Target, a phosphohistidine phosphatase from Cytophagales: MVKNLLLIRHADAQMPQRNERDFERKLSEKGRSESALLGEYLQKLPFKIDTIYTSPSVRTLQTCAEIIQQLEVSPRIISSEEYYEATRNVMMAAVNRVDNIFENVAILAHNPSISHLYEYLTGDSQGGFVTAGCAWLQVLADQWEQVSGGMAETKDYYYPGMNSK

Starting minibinder: MSSEFSFSPEQVEKAYEKMARLLEELKEEGKDDGDIEKLQEKVKEQKEKVISSNNVREFVRVFIEILAEIFQAHGDAGYRLYRALFA

Predicted starting complex, target first:
């Protein structure tokens, strides 16, 4: 059974406003546009996303909301505080806990942890994620609980402006 | 803590109901200004319309926009709503 893992960094966010907590930072207008384009890219993938696991911060939820506007089939959305300020190990444990009935899973979170997870899973340091960047990974394990270092293969990496030239 | 957002009209309506309760609590706490009343009207409209909608995704997007405004204007209240959604 083929398993797909999408690693997504939230889109561009506004500068913090006076006394605004980091958790509360909103997407910029650029970030809204980037999220919609990312959703268009995701709709063209050769599979339908089953579930999106997201950090509960305002900017990640906004990114998620813009993405789902572009999808024909609505994925399940699971928000978890553990993705906010997560370590790579916390995110890896979250991957290991994915229910095996789900084949096509996205994780929507933050740098640096999302970039560290990518590097751990693929063994490749293709640089940090840009905002609204998405890595499409094929998982080389039969069960989510078996996934560990080096057990994913990059199929594509999306970023805003890809193919605009 | 983790929580699941559903896309059924009934579940989106329930999320809007929680937001409506929060806005009423803010009003009772003396934080009522014109901005709270504008948000209450928007929430009422969304809640009434979502039940008959064929596309709840727009209602979800608007919900997130209002949540962001609540966080911006009334930070601790935004956390109260977040916890109510994910409890």
């Amino acid at each position: 059974m083929v398993k797909n893992l999408l690693l997504i960094r939230h889109a561009d966010a506004q500068m913090p406003q006076r006394n605004e907590r980091d958790f509360e930072r909103k997407l910029s207008e650029k970030g809204r546009s980037e999220s919609a384009l990312l959703g268009e890219y995701l709709q063209k993938l050769p599979f339908k996303i089953d579930t999106i696991y997201t950090s509960p911060s305002v900017r990640t939820l906004q990114t998620c909301a813009e993405i789902i506007q572009q999808l024909e089939v609505s994925p399940r959305i699971i928000s978890s505080e553990e993705y906010y300020e997560a370590t790579r190990n916390v995110m890896m444990a979250a991957v290991n806990r994915v229910d095996n009935i789900f084949e096509n899973v996205a994780i929507l979170a933050h740098n640096p942890s999302i970039s560290h997870l990518y590097e751990y899973l693929t063994g490749d340091s293709q640089g940090g994620f840009v905002t609204a960047g998405c890595a499409w990974l094929q998982v080389l394990a039969d069960q989510w609980e078996q996934v560990s270092g080096g057990m994913a293969e990059t199929k594509d990496y999306y970023y805003p402006g890809m193919n605009s030239k | 803590m983790s929580s699941e957002f559903s896309f059924s009209p009934e579940q989106v309506e329930k999320a809007y109901e929680k937001m409506a309760r929060l806005l009423e609590e803010l009003k009772e706490e003396g934080k009522d200004d014109g901005d709270i009343e504008k948000l209450q009207e928007k929430v009422k409209e969304q809640k009434e319309k979502v039940i008959s909608s064929n596309n709840v995704r727009e209602f979800v997007r608007v919900f997130i926009e209002i949540l962001a405004e609540i966080f911006q204007a009334h930070g601790d209240a935004g956390y109260r709503l977040y916890r109510a959604l994910f409890a």

All structures and binding effects described here were computed with a model, and none was measured.

## Variant 1: E65P and Y82L

The model predicted impaired binding for E65P in the binder's helix 3 combined with Y82L in helix 4. Glu65 had formed a salt bridge with target Arg32, and Tyr82 had packed against target Phe23, Pro56 and Glu81. The variant could not be placed reliably. Proline may have disturbed the helix, or leucine covered too little of the tyrosine's surface.

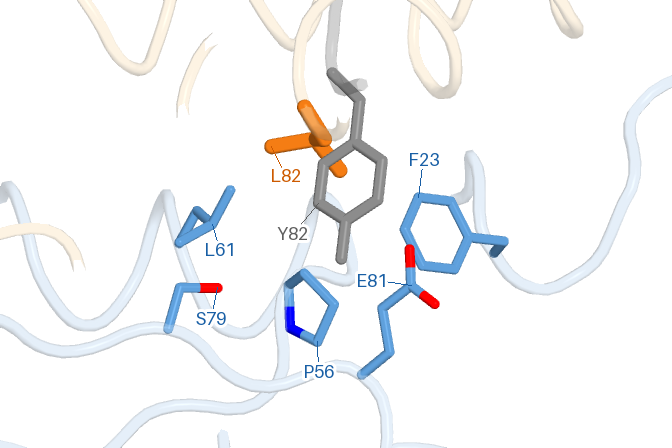
Y82L near target Phe23, Pro56 and Glu81, with the old side chain gray, the new one orange and target residues blue. These views use one predicted model apiece and draw its polar contacts as dashes; a bond that most other predictions lack is treated as absent in the text.

## Variant 2: F86M

With F86M, at the end of helix 4, engagement with the target likely faded. Phe86 had rested on target Ser79, and the methionine variant had no dependable pose. A flat, rigid ring probably suited this spot better than a flexible chain.

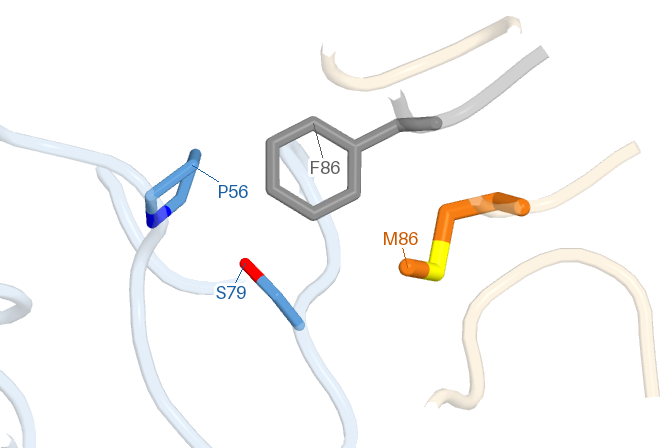
F86M beside target Pro56 and Ser79.

## Variant 3: A68L and F71I

Making A68L and F71I in helix 3 was expected to worsen recognition. Ala68 had sat against target Lys26, and Phe71 across target Phe23, Glu24 and Val58. With the new pose uncertain, either crowding by leucine or loss of the aromatic ring could have been responsible.

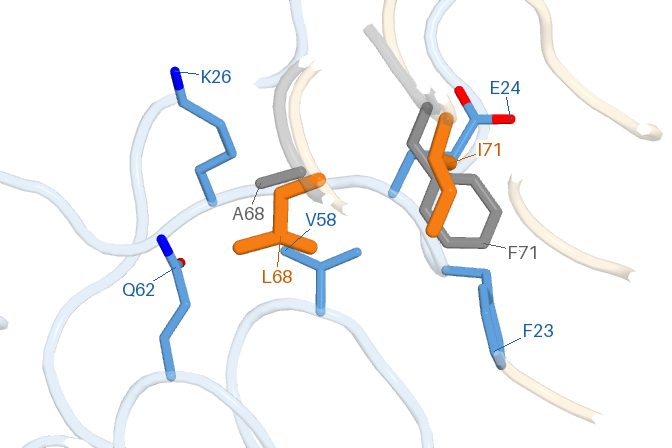
A68L and F71I laid onto the parent's pose, near target Phe23, Glu24, Lys26 and Val58.

## Variant 4: R57A and E58K

The binder carrying R57A and E58K, early in helix 3, was predicted to bind more weakly than the parent sequence. Arg57 had hydrogen-bonded to target Ser74 and the backbone of Leu71 and Glu72, while Glu58 only grazed target Gln69. No convincing complex emerged, and the truncation could not be separated from the charge reversal.

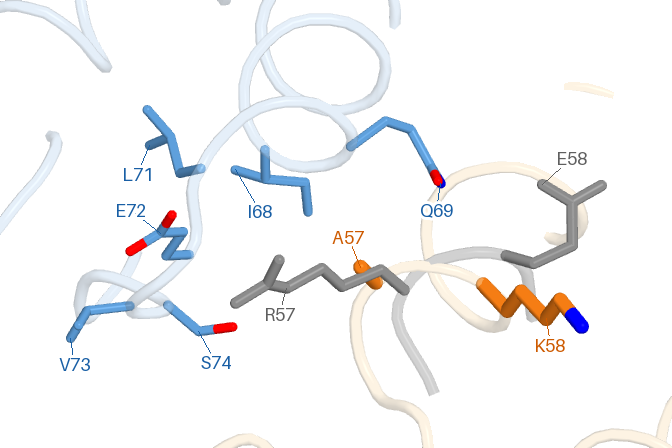
R57A and E58K laid onto the parent's pose, near target Gln69, Leu71, Glu72 and Ser74.

## Variant 5: R61E

With R61E in helix 3, modelled binding was weaker than for the parent sequence. Arg61 had packed on target Ala65 and Gln69, close to the like-charged Arg32. Glutamate might have relieved that repulsion, but the variant found no settled pose. It may instead have been repelled by the target's nearby Glu66.

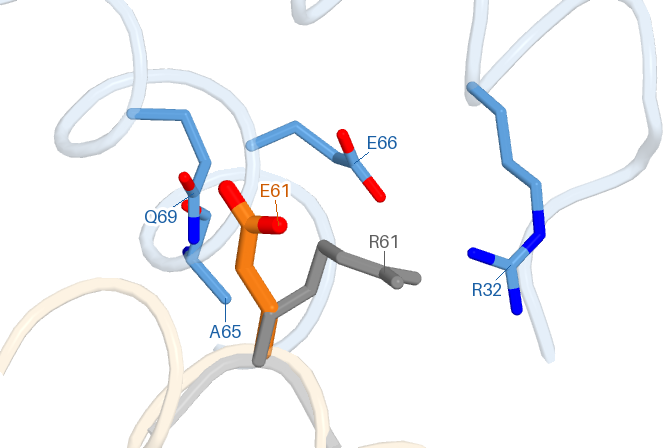
R61E laid onto the parent's pose, among target Arg32, Ala65, Glu66 and Gln69.

## Variant 6: R57A and I64A

The prediction for R57A with I64A, both in helix 3, was improved binding. Ala57 gave up the arginine's hydrogen bonds and packed on target Ile68, while Ala64 kept target Leu61 and Gln62 but left Ala65. Binder Phe7 gained backbone hydrogen bonding with target Ile77, and binder Arg61 and Glu65 both parted from target Arg32.

Smaller side chains perhaps let the helix settle differently. Neither mutation was isolated, but Arg57 was evidently dispensable in this setting. This variant became the parent sequence.

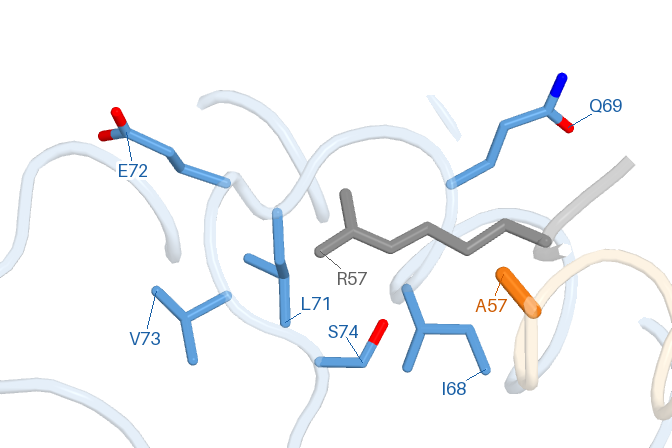
R57A beside target Ile68, Gln69, Glu72 and Ser74.

## Variant 7: G75E and G78R

Engagement likely intensified with G75E and G78R in helix 4. Neither glycine had made steady contact. Arg78 now packed on target Phe23, and Glu75 just reached target Arg21. Arginine can lie along an aromatic ring, and replacing glycines usually steadies a helix, so both effects may have contributed. Both mutations were carried forward.

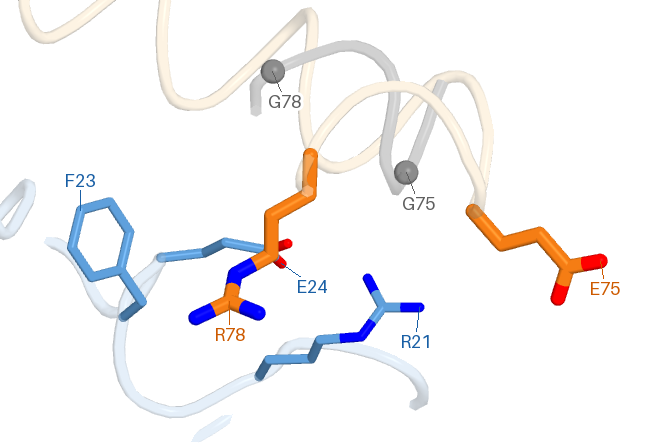
G78R and G75E facing target Arg21, Phe23 and Glu24.

## Variant 8: A64S and E75A

Introducing A64S in helix 3 and E75A in helix 4 was expected to make recognition much worse. Ser64 still packed on target Leu61, Ala75 still brushed target Arg21, and binder Val56 lost target Ser74. These small changes hardly explained the drop. Serine's weaker helix preference or the loss of an acid near Arg21 may have mattered.

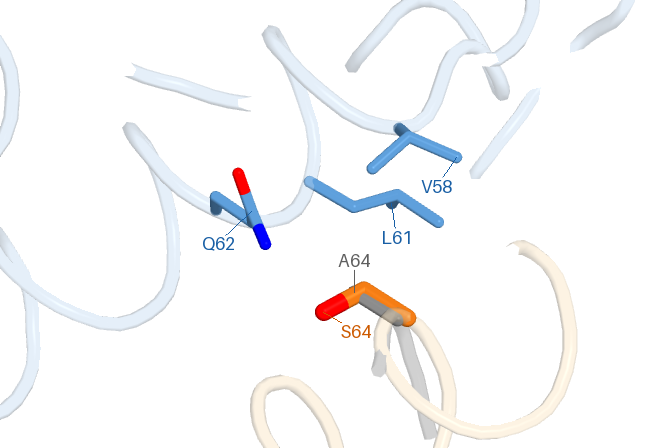
A64S near target Val58, Leu61 and Gln62.

## Variant 9: S6E

The S6E binder, altered in its N-terminal strand, was computed to bind more strongly than the parent sequence. Ser6 had only skimmed target Ile77 and Ile78. Glu6 formed a salt bridge with target Arg76 and packed on Ile78. Glutamate seemed well matched here, offering both a nonpolar stem and a charged tip, and it joined the parent sequence.

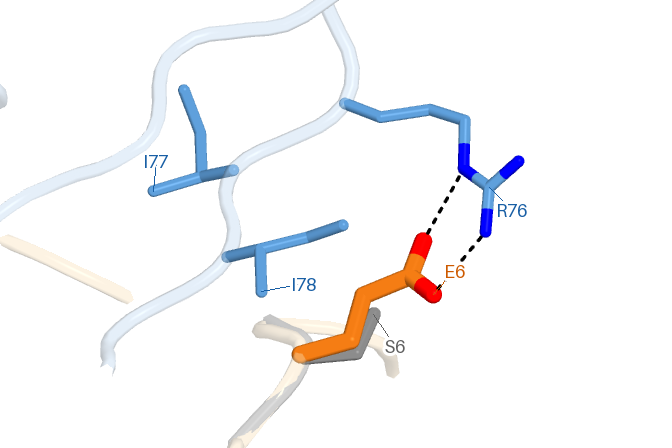
S6E alongside target Arg76, Ile77 and Ile78.

## Variant 10: L67F

With L67F in helix 3, predicted binding was weaker. Leu67 had lightly touched target Pro56 and Leu61. Phe67 reached target Phe23, but neighboring binder Ala68 lost its packing on target Val58. The larger ring may have pushed this part of the helix off its seat.

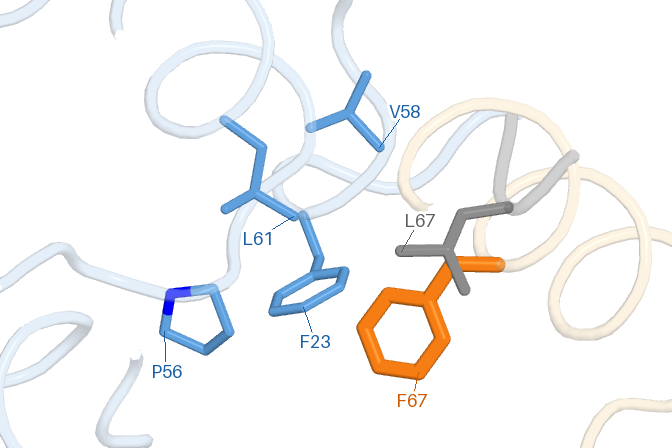
L67F among target Phe23, Pro56, Val58 and Leu61.

## Variant 11: E4D, V60A, R61Y and A64P

The model predicted severely impaired binding for E4D in the strand with V60A, R61Y and A64P in helix 3. Asp4 kept target Ile78 and hydrogen-bonded to Ser80. Tyr61 traded a hydrogen bond to target Gln69 for packing on Arg32, Gln62, Ala65 and Glu66, and Pro64 added target Val58.

However, Ala60 largely lost the valine's hold on target Leu61 and Ala65, while binder Ala68 and Phe71 came away from target Val58 and Phe23, respectively. A mid-helix proline and thinner hydrophobic packing were plausible causes, though neither was tested alone.

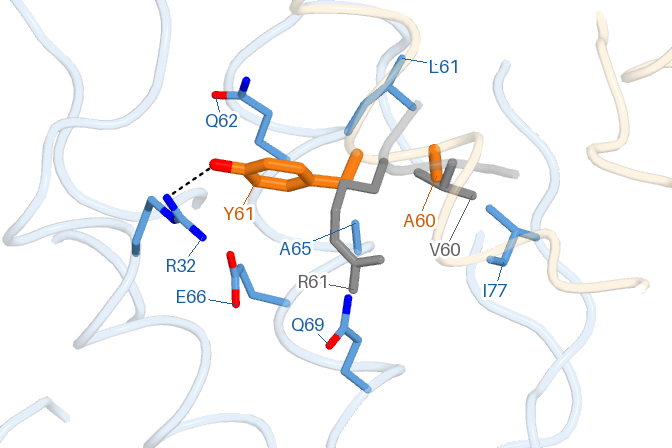
R61Y and V60A near target Arg32, Leu61, Ala65, Glu66 and Gln69.

## Variant 12: A87I

Engagement likely remained steady with A87I at the binder's C-terminus. Ala87 had made a backbone hydrogen bond to target Glu81, whereas Ile87 had no lasting contact. Binder Phe5 gained a hydrogen bond to target Ser79. The terminal residue appeared to matter little, and the parent sequence was retained.

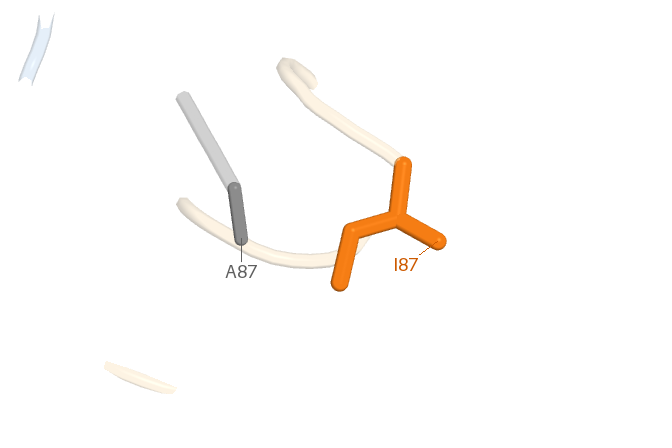
A87I with the old binder laid onto the new pose, and no target residue close enough to draw.

## Variant 13: A64T

Recognition was expected to continue unaltered with A64T in helix 3. Thr64 kept the alanine's contact with target Leu61 and added Val58, probably helped by its methyl group. A hydroxyl was thus tolerable here, which cautioned against blaming polarity alone for the earlier serine variant. The parent sequence kept alanine.

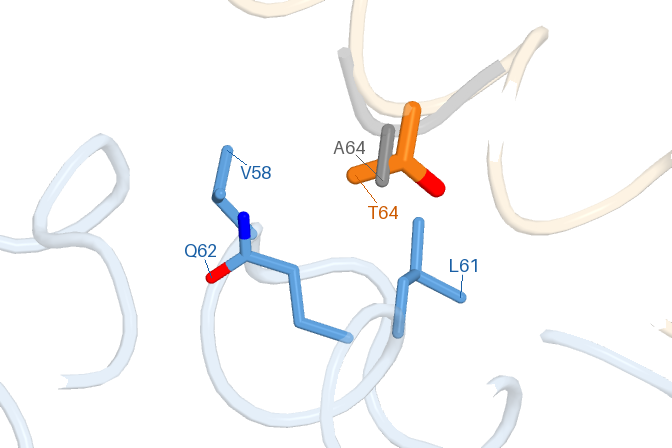
A64T against target Val58, Leu61 and Gln62.

## Variant 14: S3G

The binder with S3G, in the loop before its strand, was predicted to bind more strongly than the parent sequence. Ser3 had hovered by target Ser79, Ser80 and Glu81. Gly3 made a backbone-to-backbone hydrogen bond with Glu81, and binder Glu4 no longer lay near the like-charged target Glu82. Glycine's flexibility probably let the strand pairing extend, and the mutation was kept.

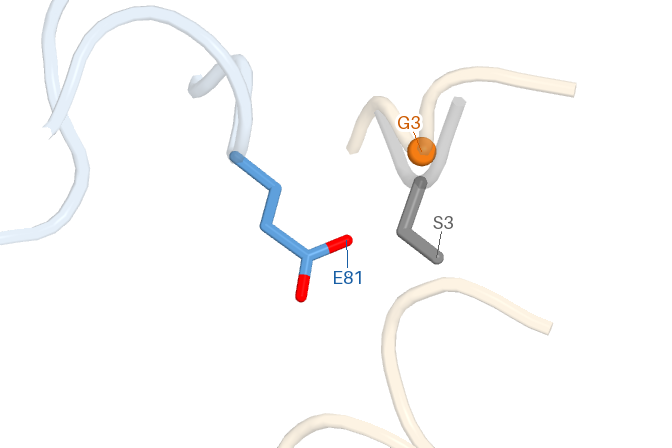
S3G next to target Glu81.

## Variant 15: F5L

With F5L in the strand, modelled binding was about the same. Leu5 lost the ring's packing on target Ser79 but preserved the backbone hydrogen bonding to it, suggesting that the main chain did the work here. The parent sequence was unchanged.

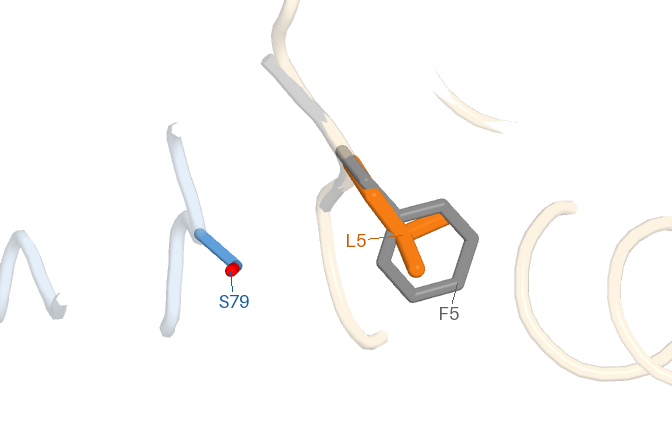
F5L opposite target Ser79.

## Variant 16: E4Q, F5A, E6Q and Y82W

The prediction for E4Q, F5A and E6Q in the strand, with Y82W in helix 4, was greatly impaired binding. Gln4 packed on target Ile78 and Ser80 as before, and Ala5 kept only the backbone pairing with Ser79. Gln6 stayed on Ile78 but lost the salt bridge to target Arg76.

Trp82 retained target Phe23 and Pro56, exchanging a hydrogen bond to the Pro56 backbone for one to Glu81. Binder Phe86 and Ala64 lost target Glu81 and Leu61, respectively. The missing salt bridge and tryptophan's bulk were both reasonable suspects.

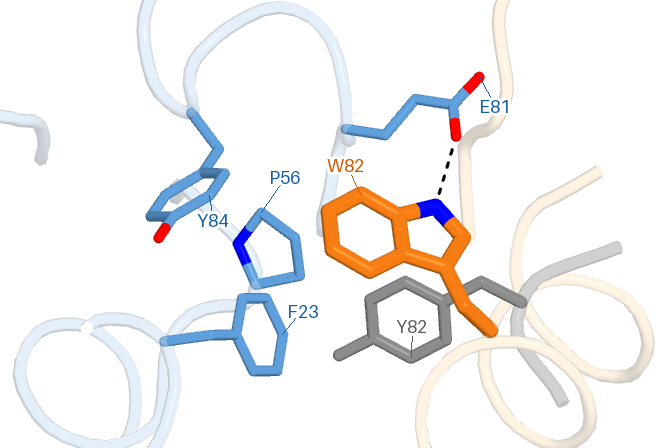
Y82W among target Phe23, Pro56, Glu81 and Tyr84.

## Variant 17: F71H

Engagement likely faded with F71H, late in helix 3. Phe71 had packed on target Phe23 and Glu24, but His71 held only Glu24. Binder Glu75 also lost a hydrogen bond to target Arg21, and binder Arg78 came close to that like charge. In this background, the smaller, more polar ring apparently left Phe23 less well covered.

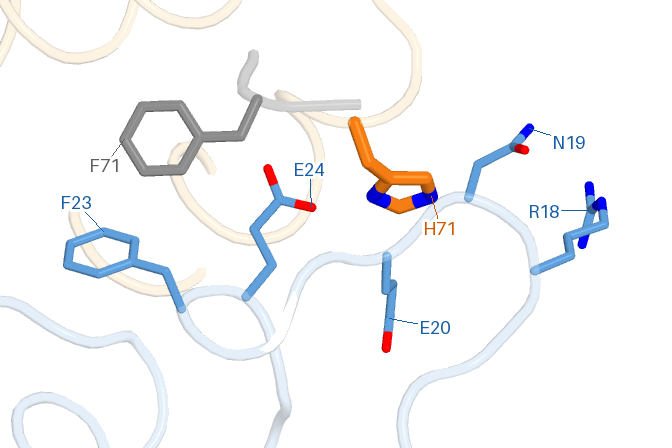
F71H near target Glu20, Phe23 and Glu24.

## Variant 18: F5L, F71H, Y82M and F86Y

Combining F5L in the strand, F71H in helix 3, and Y82M and F86Y in helix 4 was expected to improve recognition. Leu5 kept its backbone pairing with target Ser79, and this time His71 packed on both target Phe23 and Glu24. Met82 held Phe23 and Pro56 without the tyrosine's hydrogen bond. Where Phe86 had packed only on target Glu81, Tyr86 added Pro56 and Ser79 and hydrogen-bonded to the serine. Binder Leu67 reached Phe23, while Arg78 left it and bonded to the target's Asn19 backbone.

Since F5L alone was neutral and F71H alone unfavorable, the gain plausibly involved positions 82 and 86, with flexible methionine making room for the rings around it. All four mutations were kept.

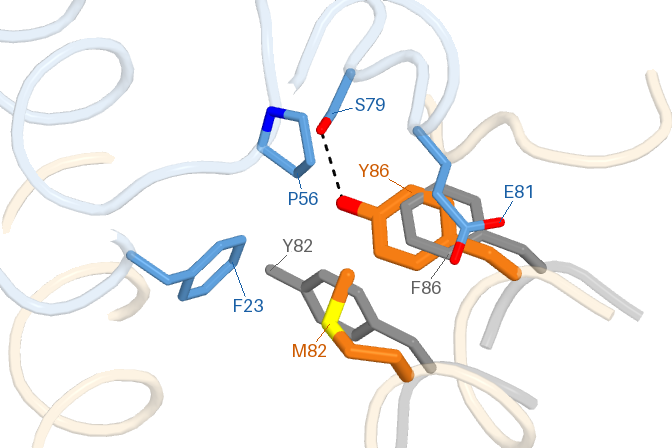
F86Y and Y82M against target Phe23, Pro56, Ser79 and Glu81.

## What the predictions favored

That last variant was the best overall, with a confidently modelled interface and far better predicted binding than the start. It carried S3G, F5L, S6E, R57A, I64A, F71H, G75E, G78R, Y82M and F86Y.

Final sequence: MSGELEFSPEQVEKAYEKMARLLEELKEEGKDDGDIEKLQEKVKEQKEKVISSNNVAEFVRVFAEILAEIHQAHEDARYRLMRALYA

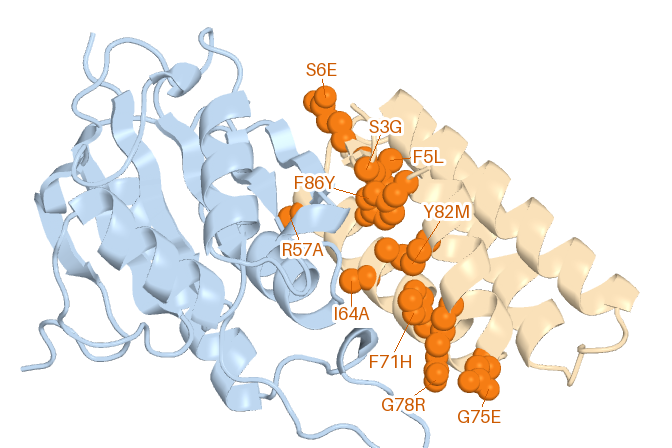
The final complex, with the target pale blue, the binder pale orange and side chains that differ from the start as orange spheres.

Along the target's edge, the predictions favored backbone pairing from binder residues 3, 5 and 7 to Glu81, Ser79 and Ile77. Glycine suited position 3, either leucine or phenylalanine served at 5, and glutamate at 6 answered target Arg76.

Against the target helix bearing Leu61, Ala65 and Ile68, they favored compact side chains: alanine at binder 57, valine at 60, and alanine or threonine at 64. Arginine at 61 ended up pairing with target Glu66 and Gln69.

Around target Phe23 and Pro56, the preferred combination was binder Leu67, His71, Met82 and Tyr86, with histidine acceptable only in the setting where it still reached Phe23. At the rim, binder Glu75, Arg78 and Arg83 formed salt bridges with target Arg21, Glu24 and Glu81, respectively.

Single mutations argued against an acid at 61, phenylalanine at 67 and methionine at 86. Less directly, the combined variants argued against proline within helix 3, tryptophan at 82, and removing the acids at 6 and 75.